Fitting a nanobody to a Trypanozoon DPH-type MB domain-containing protein

The surface our nanobody covers is mostly helical. One short stretch offers leucine, serine, alanine and lysine, while a longer one runs from a pair of glutamates, past a histidine and two leucines, to asparagines. It belongs to a DPH-type MB domain-containing protein from Trypanozoon, of which we may be seeing just one domain.

Here is the target: MHAAPYEEVALSDMLLEDGKLRYPCPCGDLFELSLSEFAKGSVVAECPTCSLTVRIICNEEERHAFLLRCNALNGVRDVVIA

And here is the starting nanobody: DVQLVESGGGLVQAGGSLGLSCAASGTLSSILLMGWYRQAPGKQREMVATSLSTGRAEYADSAKGRFTISRDNAKNTVYLQMNSLKPEDTAVYYCNYLAEDSDGRLGNYWGQGTQVTVSS

The predicted pose of the binder on its target:
Amino acid sequence: MHAAPYEEVALSDMLLEDGKLRYPCPCGDLFELSLSEFAKGSVVAECPTCSLTVRIICNEEERHAFLLRCNALNGVRDVVIA
Amino acid sequence: DVQLVESGGGLVQAGGSLGLSCAASGTLSSILLMGWYRQAPGKQREMVATSLSTGRAEYADSAKGRFTISRDNAKNTVYLQMNSLKPEDTAVYYCNYLAEDSDGRLGNYWGQGTQVTVSS
């Protein structure tokens, strides 16, 4: 029904955790986007509990720089990056 | 388990060219980033070139215009073509993948390195 995101979120405001970009959902769960889908070009994180989404504000240069930082932090399992 | 193996290193005269390749053995579920790094004696390892799965490439300033990263997705192989080589390019070159294993866990995968020596 609603195609518009609940919020547009800067990449620097997303939390990287367990290989996923996460952001708090008002329903109490988390919006999530896997880093592998992000690497393929996706910018939409979905909440698994409700229909809400967030759109990540990010251009291709920022995507590349983010992934380089993830790589530099040795596997990124518990990395919190701006 | 995944192993990365570099090849193509060697001794070359200044102004010459050398092609490096890196192949992944084993199974990776997703490769997010491929790259080449180098480390000269007494220096920190530095990025040379990286490529996203989308095909976008980034180069260190010292490599721009002389080095080209490319990939063969069918063979899970990344290449580094190095032209106009200088003695300053002498280093051990490592390939590196940021990738997911079969369990979906992100990890860094490094090769053991190949020596490149550029003589004057």

All structures and binding effects here are computed predictions, not experimental findings. Numbering runs sequentially along each chain, without an antibody scheme. Mutated residues are always the binder's, and the partners they touch are the target's. A script picks the mutations and applies them to the best design so far, which changes only when I say so.

We begin with Ser30→Gly, Tyr97→Phe, Leu98→Phe and Gly107→Glu. Leu98 rests against the target's Asn71, while the others make little or no contact. After these mutations, the binder is predicted to bind about as before, so we keep the starting design. Phe98 reaches Cys70 as well as Asn71, with no evident net gain.

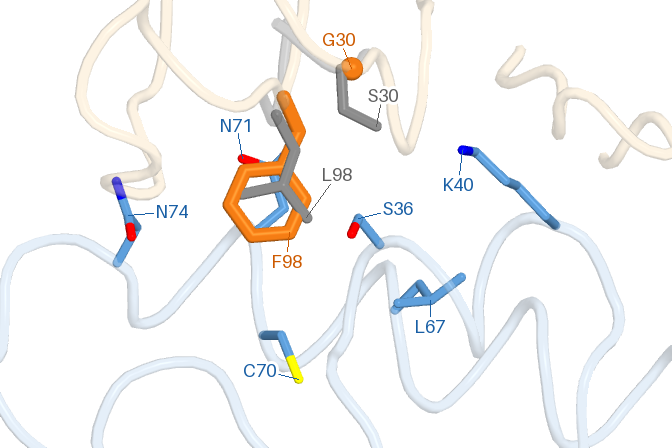
Leu98→Phe and Ser30→Gly near the target's Ser36, Cys70 and Asn71, with old side chains gray, new ones orange and target residues blue. In every panel, a dashed line is a polar contact in that particular model; a bond that most other predictions lack is treated as absent in the text.

Step two makes Thr54→Ser and Glu58→Lys in CDR2, where the old residues lie against the target's Lys40 and His64, respectively. This variant is predicted to reduce affinity sharply. No reliable pose emerges, though one possibility is that Lys58 puts too much positive charge near the binder's Arg56.

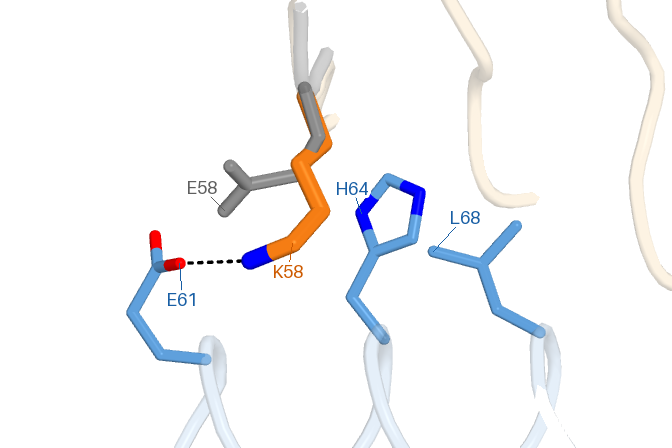
Glu58→Lys beside the target's Glu61, His64 and Leu68.

Next come Glu100→Gln and Asn108→Asp. Glu100 grazes Ser36, while Asn108 hydrogen-bonds to the side chain and backbone of the target's Asn71. The expected effect on affinity is strongly detrimental. The binder's placement becomes uncertain, perhaps because aspartate cannot donate hydrogen bonds as the amide does.

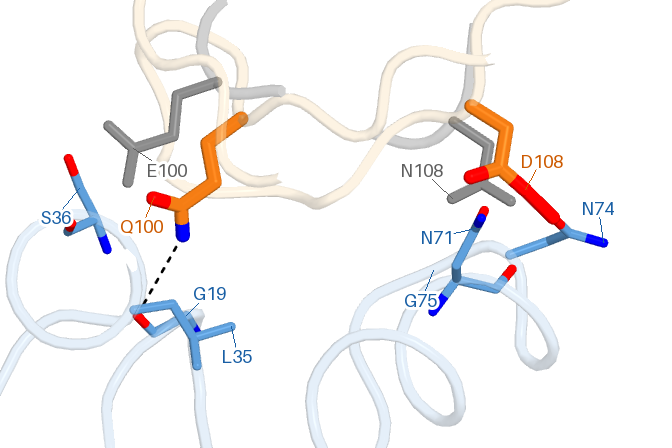
Asn108→Asp and Glu100→Gln with the target's Ser36, Asn71 and Asn74.

Step four combines Ser53→Leu, Thr54→Tyr, Glu58→Asp and Asn108→Phe. Ser53 and Asn108 hydrogen-bond to the target's Ala39 and Asn71, and the other two meet Lys40 and His64. Per the model, this set probably impairs recognition severely. The geometry is unresolved, but trading polar groups for bulk could be costly.

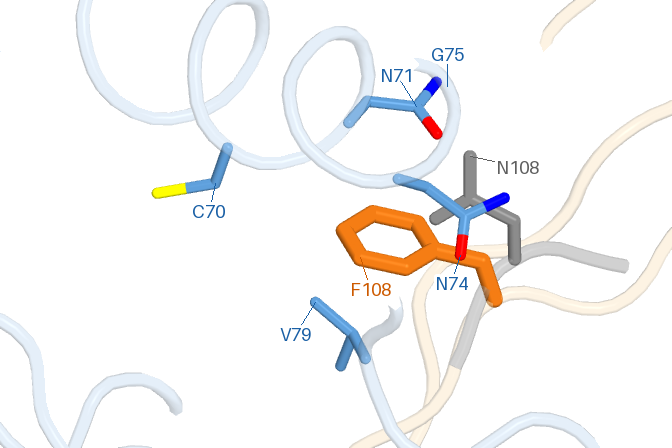
Asn108→Phe near the target's Cys70, Asn71 and Asn74.

Now take Thr54→Pro, Asn96→Asp, Tyr97→Ser and Asn108→Gly. Thr54 meets Lys40, both asparagines hydrogen-bond to the target's Asn71, and Tyr97 brushes it. Predicted binding drops steeply. With no dependable pose, I can only suspect the loss of both amides around Asn71.

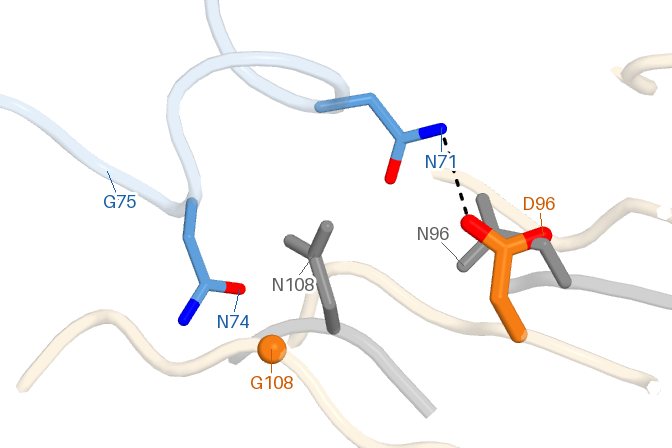
Asn108→Gly and Asn96→Asp around the target's Asn71 and Asn74.

Step six makes Thr54→Ser, Arg56→His, Ala57→Glu and Glu58→Lys. Thr54 touches Lys40, Arg56 lies along the target's Glu60 and Glu61, and Glu58 meets His64, which Ala57 only grazes. After these mutations, the binder is predicted to bind tighter, and all four carry forward.

Ser54 now makes a backbone-to-backbone hydrogen bond with the target's Ala39, and His56 hydrogen-bonds to His64. Lys58 forms a salt bridge with Glu61 and lies across His64 and Leu68. Remember that the same serine and lysine fare badly in step two. Their effect therefore seems to depend on His56, Glu57 or both, possibly because these offset the added positive charge.

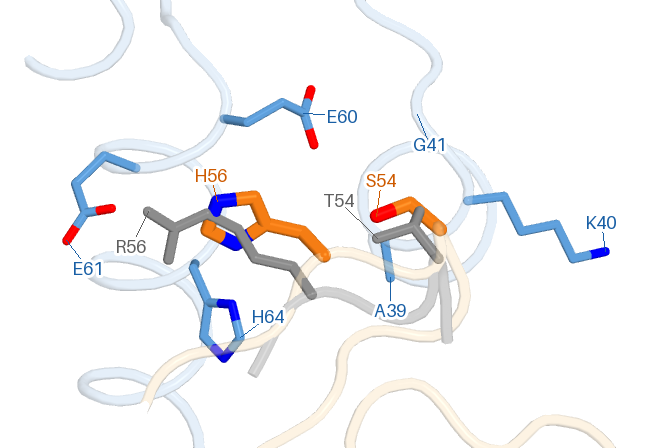
Arg56→His and Thr54→Ser with the target's Ala39, Lys40, Glu60 and His64.

From there we try Leu52→Arg and Lys58→His. Leu52 nestles among the target's Arg63, His64 and Leu67, and Lys58 pairs with Glu61. In the modelled complex, this is a strongly affinity-reducing change. No clear pose results; plausibly arginine suits this partly hydrophobic spot poorly, and histidine cannot replace lysine's reach and charge.

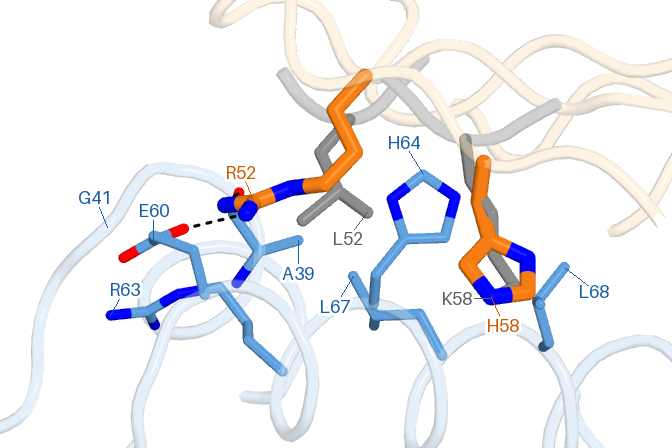
Leu52→Arg and Lys58→His beside the target's Arg63, His64, Leu67 and Leu68.

Step eight brings Tyr97→Leu and Leu106→Arg. Tyr97 skims the target's Asn71, and Leu106 skims Leu35 and Asn74. The predicted effect on affinity is severely detrimental. The pose is uncertain, and such light contacts do not explain the loss.

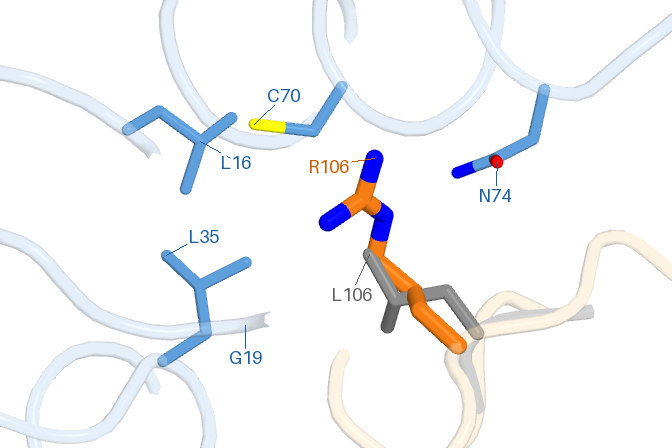
Leu106→Arg near the target's Leu35 and Asn74.

Then we have Leu33→Pro and Ser54→Leu. Leu33 leans on the target's Leu68 and Asn71, and Ser54 sits against Ala39 and Lys40. The model suggests that recognition suffers badly. It offers no firm placement, but proline might distort the binder's backbone, and leucine might crowd the CDR2 turn.

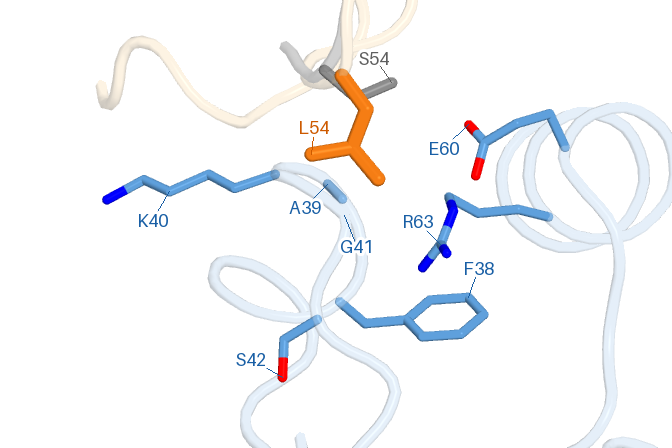
Ser54→Leu, with the variant laid onto the earlier pose, near the target's Ala39, Lys40 and Glu60.

Step ten pairs Lys58→Arg with Leu106→Asp. Lys58 spans the target's Glu61, His64 and Leu68, while Leu106 brushes Leu35 and Asn74. Given these mutations, computed binding drops. Arg58 keeps the salt bridge but loses Leu68, and Asp106 puts a charge near hydrophobic Leu35; either could contribute.

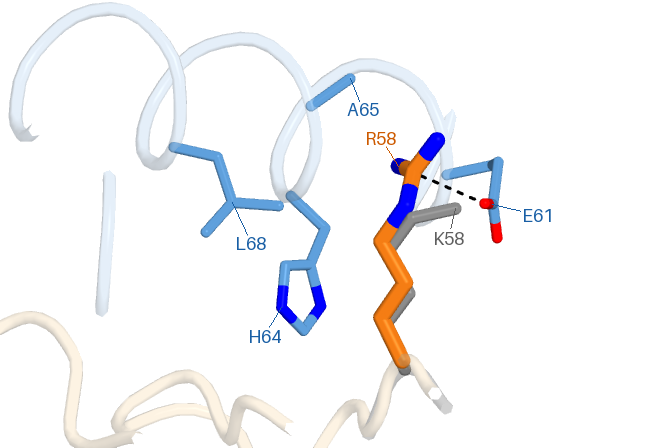
Lys58→Arg with the target's Glu61, His64 and Leu68.

Step eleven makes Leu52→Ile and Asp103→Tyr. Leu52 contacts the target's Arg63, His64 and Leu67, whereas Asp103 has no lasting partner. Afterwards the binder is expected to bind tighter, and this becomes the best design so far.

Ile52 keeps the same neighbours, and Tyr103 still finds no steady partner. Elsewhere, the binder's Leu33 trades Asn71 for Leu67, Ser53 gains Lys40, and Lys58 no longer shows its salt bridge. Isoleucine's different branching may subtly reseat the binder, but we cannot separate the two mutations.

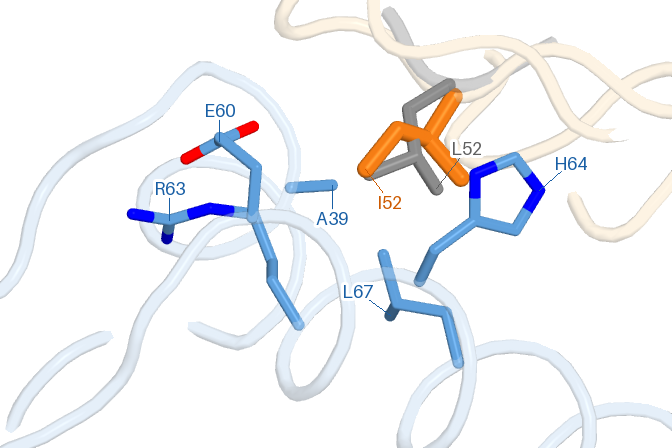
Leu52→Ile among the target's Arg63, His64 and Leu67.

On that design we try Leu33→Trp and Lys58→Ser. Both old residues touch the target's Leu68, with Leu33 also on Leu67 and Lys58 on His64. The variant is predicted to cut affinity greatly. Without a trustworthy pose, my guess is that tryptophan is too large, serine too short, or both.

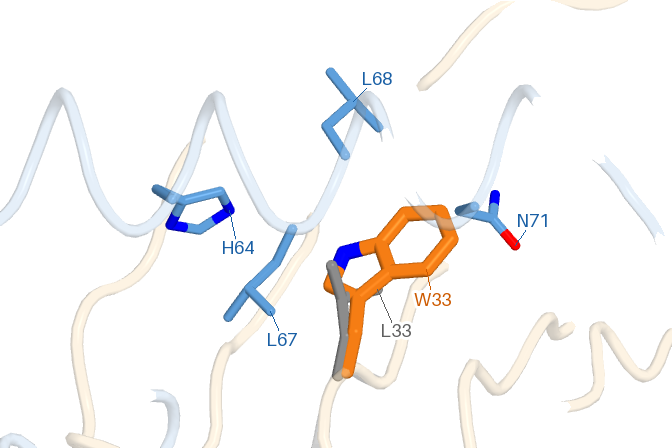
Leu33→Trp facing the target's Leu67 and Leu68.

Step thirteen is Leu32→Tyr with Arg105→Glu. Leu32 covers the target's Leu35, Ser36 and Ala39, and Arg105 has no stable contact. The computed effect on affinity is heavily detrimental. Tyr32 keeps those partners, Glu105 grazes Arg77, and the binder's Ser54 loses Lys40. These modest shifts hardly explain so large a loss.

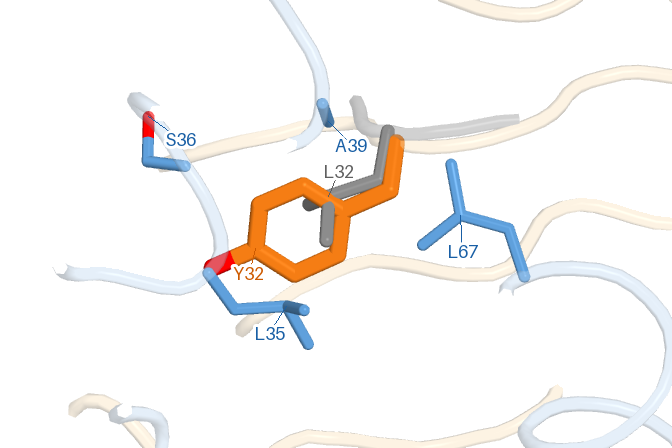
Leu32→Tyr against the target's Leu35, Ser36 and Ala39.

Now consider Ser30→Arg, Asn96→Arg, Glu100→Pro and Leu106→Asn. Asn96 hydrogen-bonds to the target's Asn71, and the rest lightly touch Ser36 or Leu35. Per the model, recognition is probably much impaired. No convincing arrangement appears; losing the Asn96 bond and stiffening CDR3 with proline are both candidate causes.

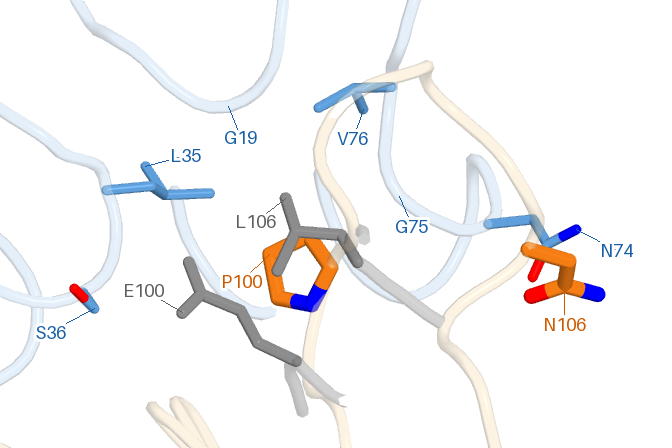
Leu106→Asn and Glu100→Pro, with the variant laid onto the earlier pose, near the target's Leu35, Ser36 and Asn74.

Step fifteen combines Leu32→Pro, Ser53→Tyr, Arg105→Lys and Asn108→Asp. Leu32 and Ser53 cover the target's stretch from Leu35 to Lys40, Asn108 holds Asn71 and Asn74, and Arg105 has no partner. Predicted binding falls. Tyr53 keeps its neighbours and Lys105 stays free, but Pro32 retains only Ala39 and Asp108 loses the hydrogen bonds, which plausibly accounts for the decline.

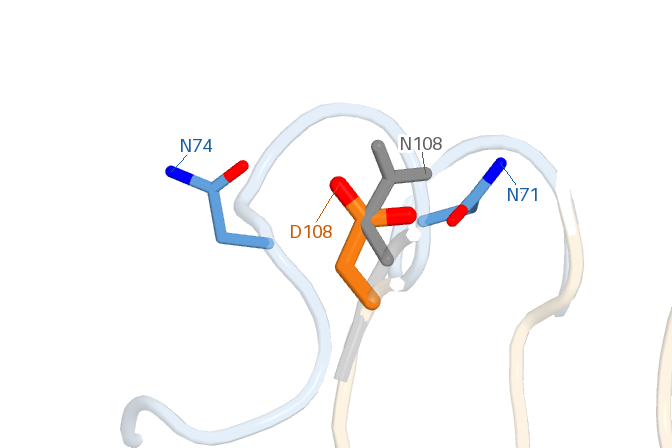
Asn108→Asp beside the target's Asn71 and Asn74.

Next are Leu32→Arg and Glu57→Arg. Leu32 rests on the target's Leu35, Ser36 and Ala39, and Glu57 just reaches His64. After this pair, the binder is predicted to bind far more loosely. Its position is unresolved, perhaps because a charge at 32 suits that largely nonpolar patch poorly.

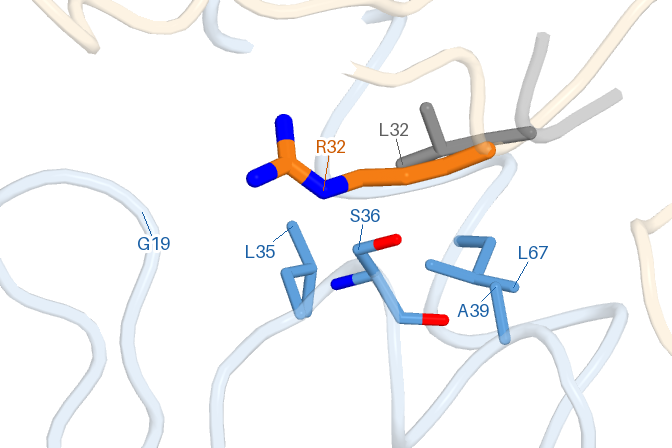
Leu32→Arg near the target's Leu35, Ser36 and Ala39.

Step seventeen makes Ser30→Leu, Ser54→Tyr, Lys58→Arg and Leu106→Arg. Ser54 by now hydrogen-bonds to the target's Glu60 as well as Ala39, Lys58 lies on His64 and Leu68, and the others are peripheral. The modelled change is strongly affinity-reducing. No pose is reliable, though tyrosine may be too bulky for serine's place.

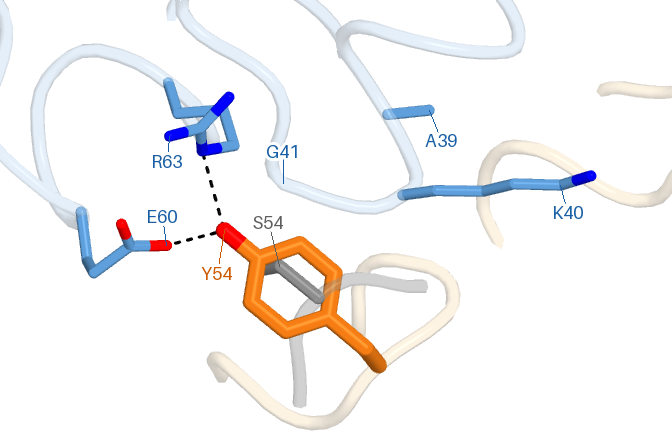
Ser54→Tyr with the target's Ala39, Lys40 and Glu60.

Then come Ile52→Met, Ser53→Lys, Glu57→Asp and Leu98→Ala. Ile52 sits among the target's Arg63, His64 and Leu67, Ser53 meets Ala39 and Lys40, Glu57 grazes His64, and Leu98 touches Asn71. The expected effect on affinity is very detrimental. The placement is doubtful; repulsion between the new lysine and the target's Lys40 is one possibility, disturbed packing another.

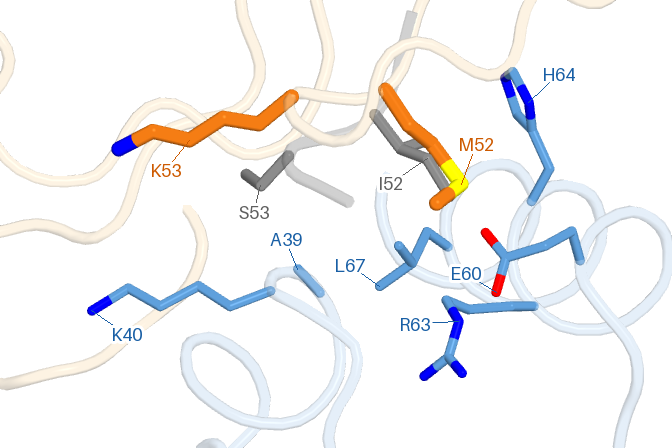
Ile52→Met and Ser53→Lys near the target's Lys40, Arg63, His64 and Leu67.

Step nineteen pairs Ser54→Gln with Arg105→Trp. Ser54 engages the target's Ala39, Lys40 and Glu60, while Arg105 has no steady contact. The model indicates greatly impaired recognition. Neither new residue holds on to the target, and the binder's Ser53 loses Lys40 as Leu33 slips from Leu67 to Asn71. The longer glutamine may be dislodging the turn.

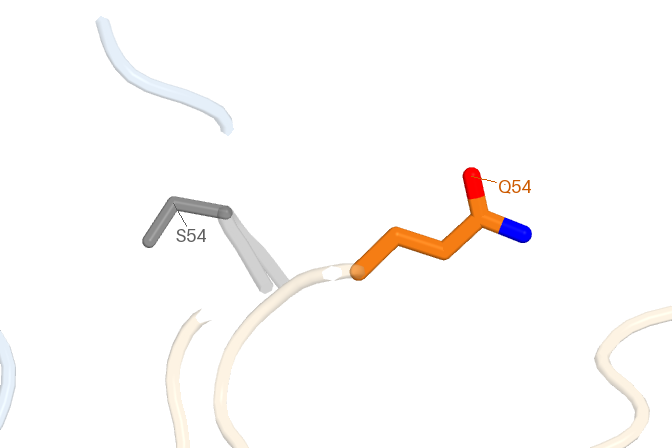
Ser54→Gln, with the old binder laid onto the new pose and no target residue close enough to draw.

The best design overall comes from step eleven and carries Leu52→Ile, Thr54→Ser, Arg56→His, Ala57→Glu, Glu58→Lys and Asp103→Tyr. It is predicted to bind far better than the start, with a confidently modelled interface.

Here is its sequence: DVQLVESGGGLVQAGGSLGLSCAASGTLSSILLMGWYRQAPGKQREMVATSISSGHEKYADSAKGRFTISRDNAKNTVYLQMNSLKPEDTAVYYCNYLAEDSYGRLGNYWGQGTQVTVSS

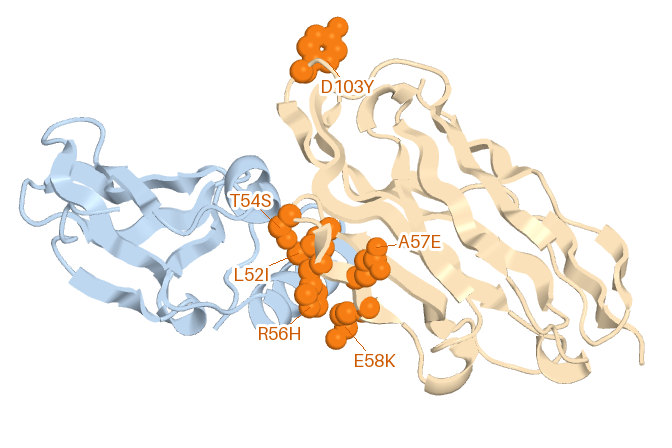
The whole final complex, with the target pale blue, the binder pale orange and side chains that differ from the start as orange spheres.

So what does this target want? The predictions favor medium-sized aliphatic side chains on its helices: binder Leu32 over Leu35 and Ala39, Leu33 over Leu67 and Leu68, and Ile52 against Arg63, His64 and Leu67. In CDR2 they favor small serines at 53 and 54 beside the target's Ala39 and Lys40, hydrogen bonds from Thr50 and His56 to its His64, and Lys58 reaching its Leu68, in the company of His56 and Glu57. In CDR3 they favor amides at 96 and 108 for the target's Asn71, with a hydrophobic residue at 98.

They argue against bulk at 54, charge at 32 or 52, proline or large rings at 32 and 33, and giving up either asparagine. Because every step changes several residues, these warnings rest on combinations, and a mutation disfavored in one setting may still suit another.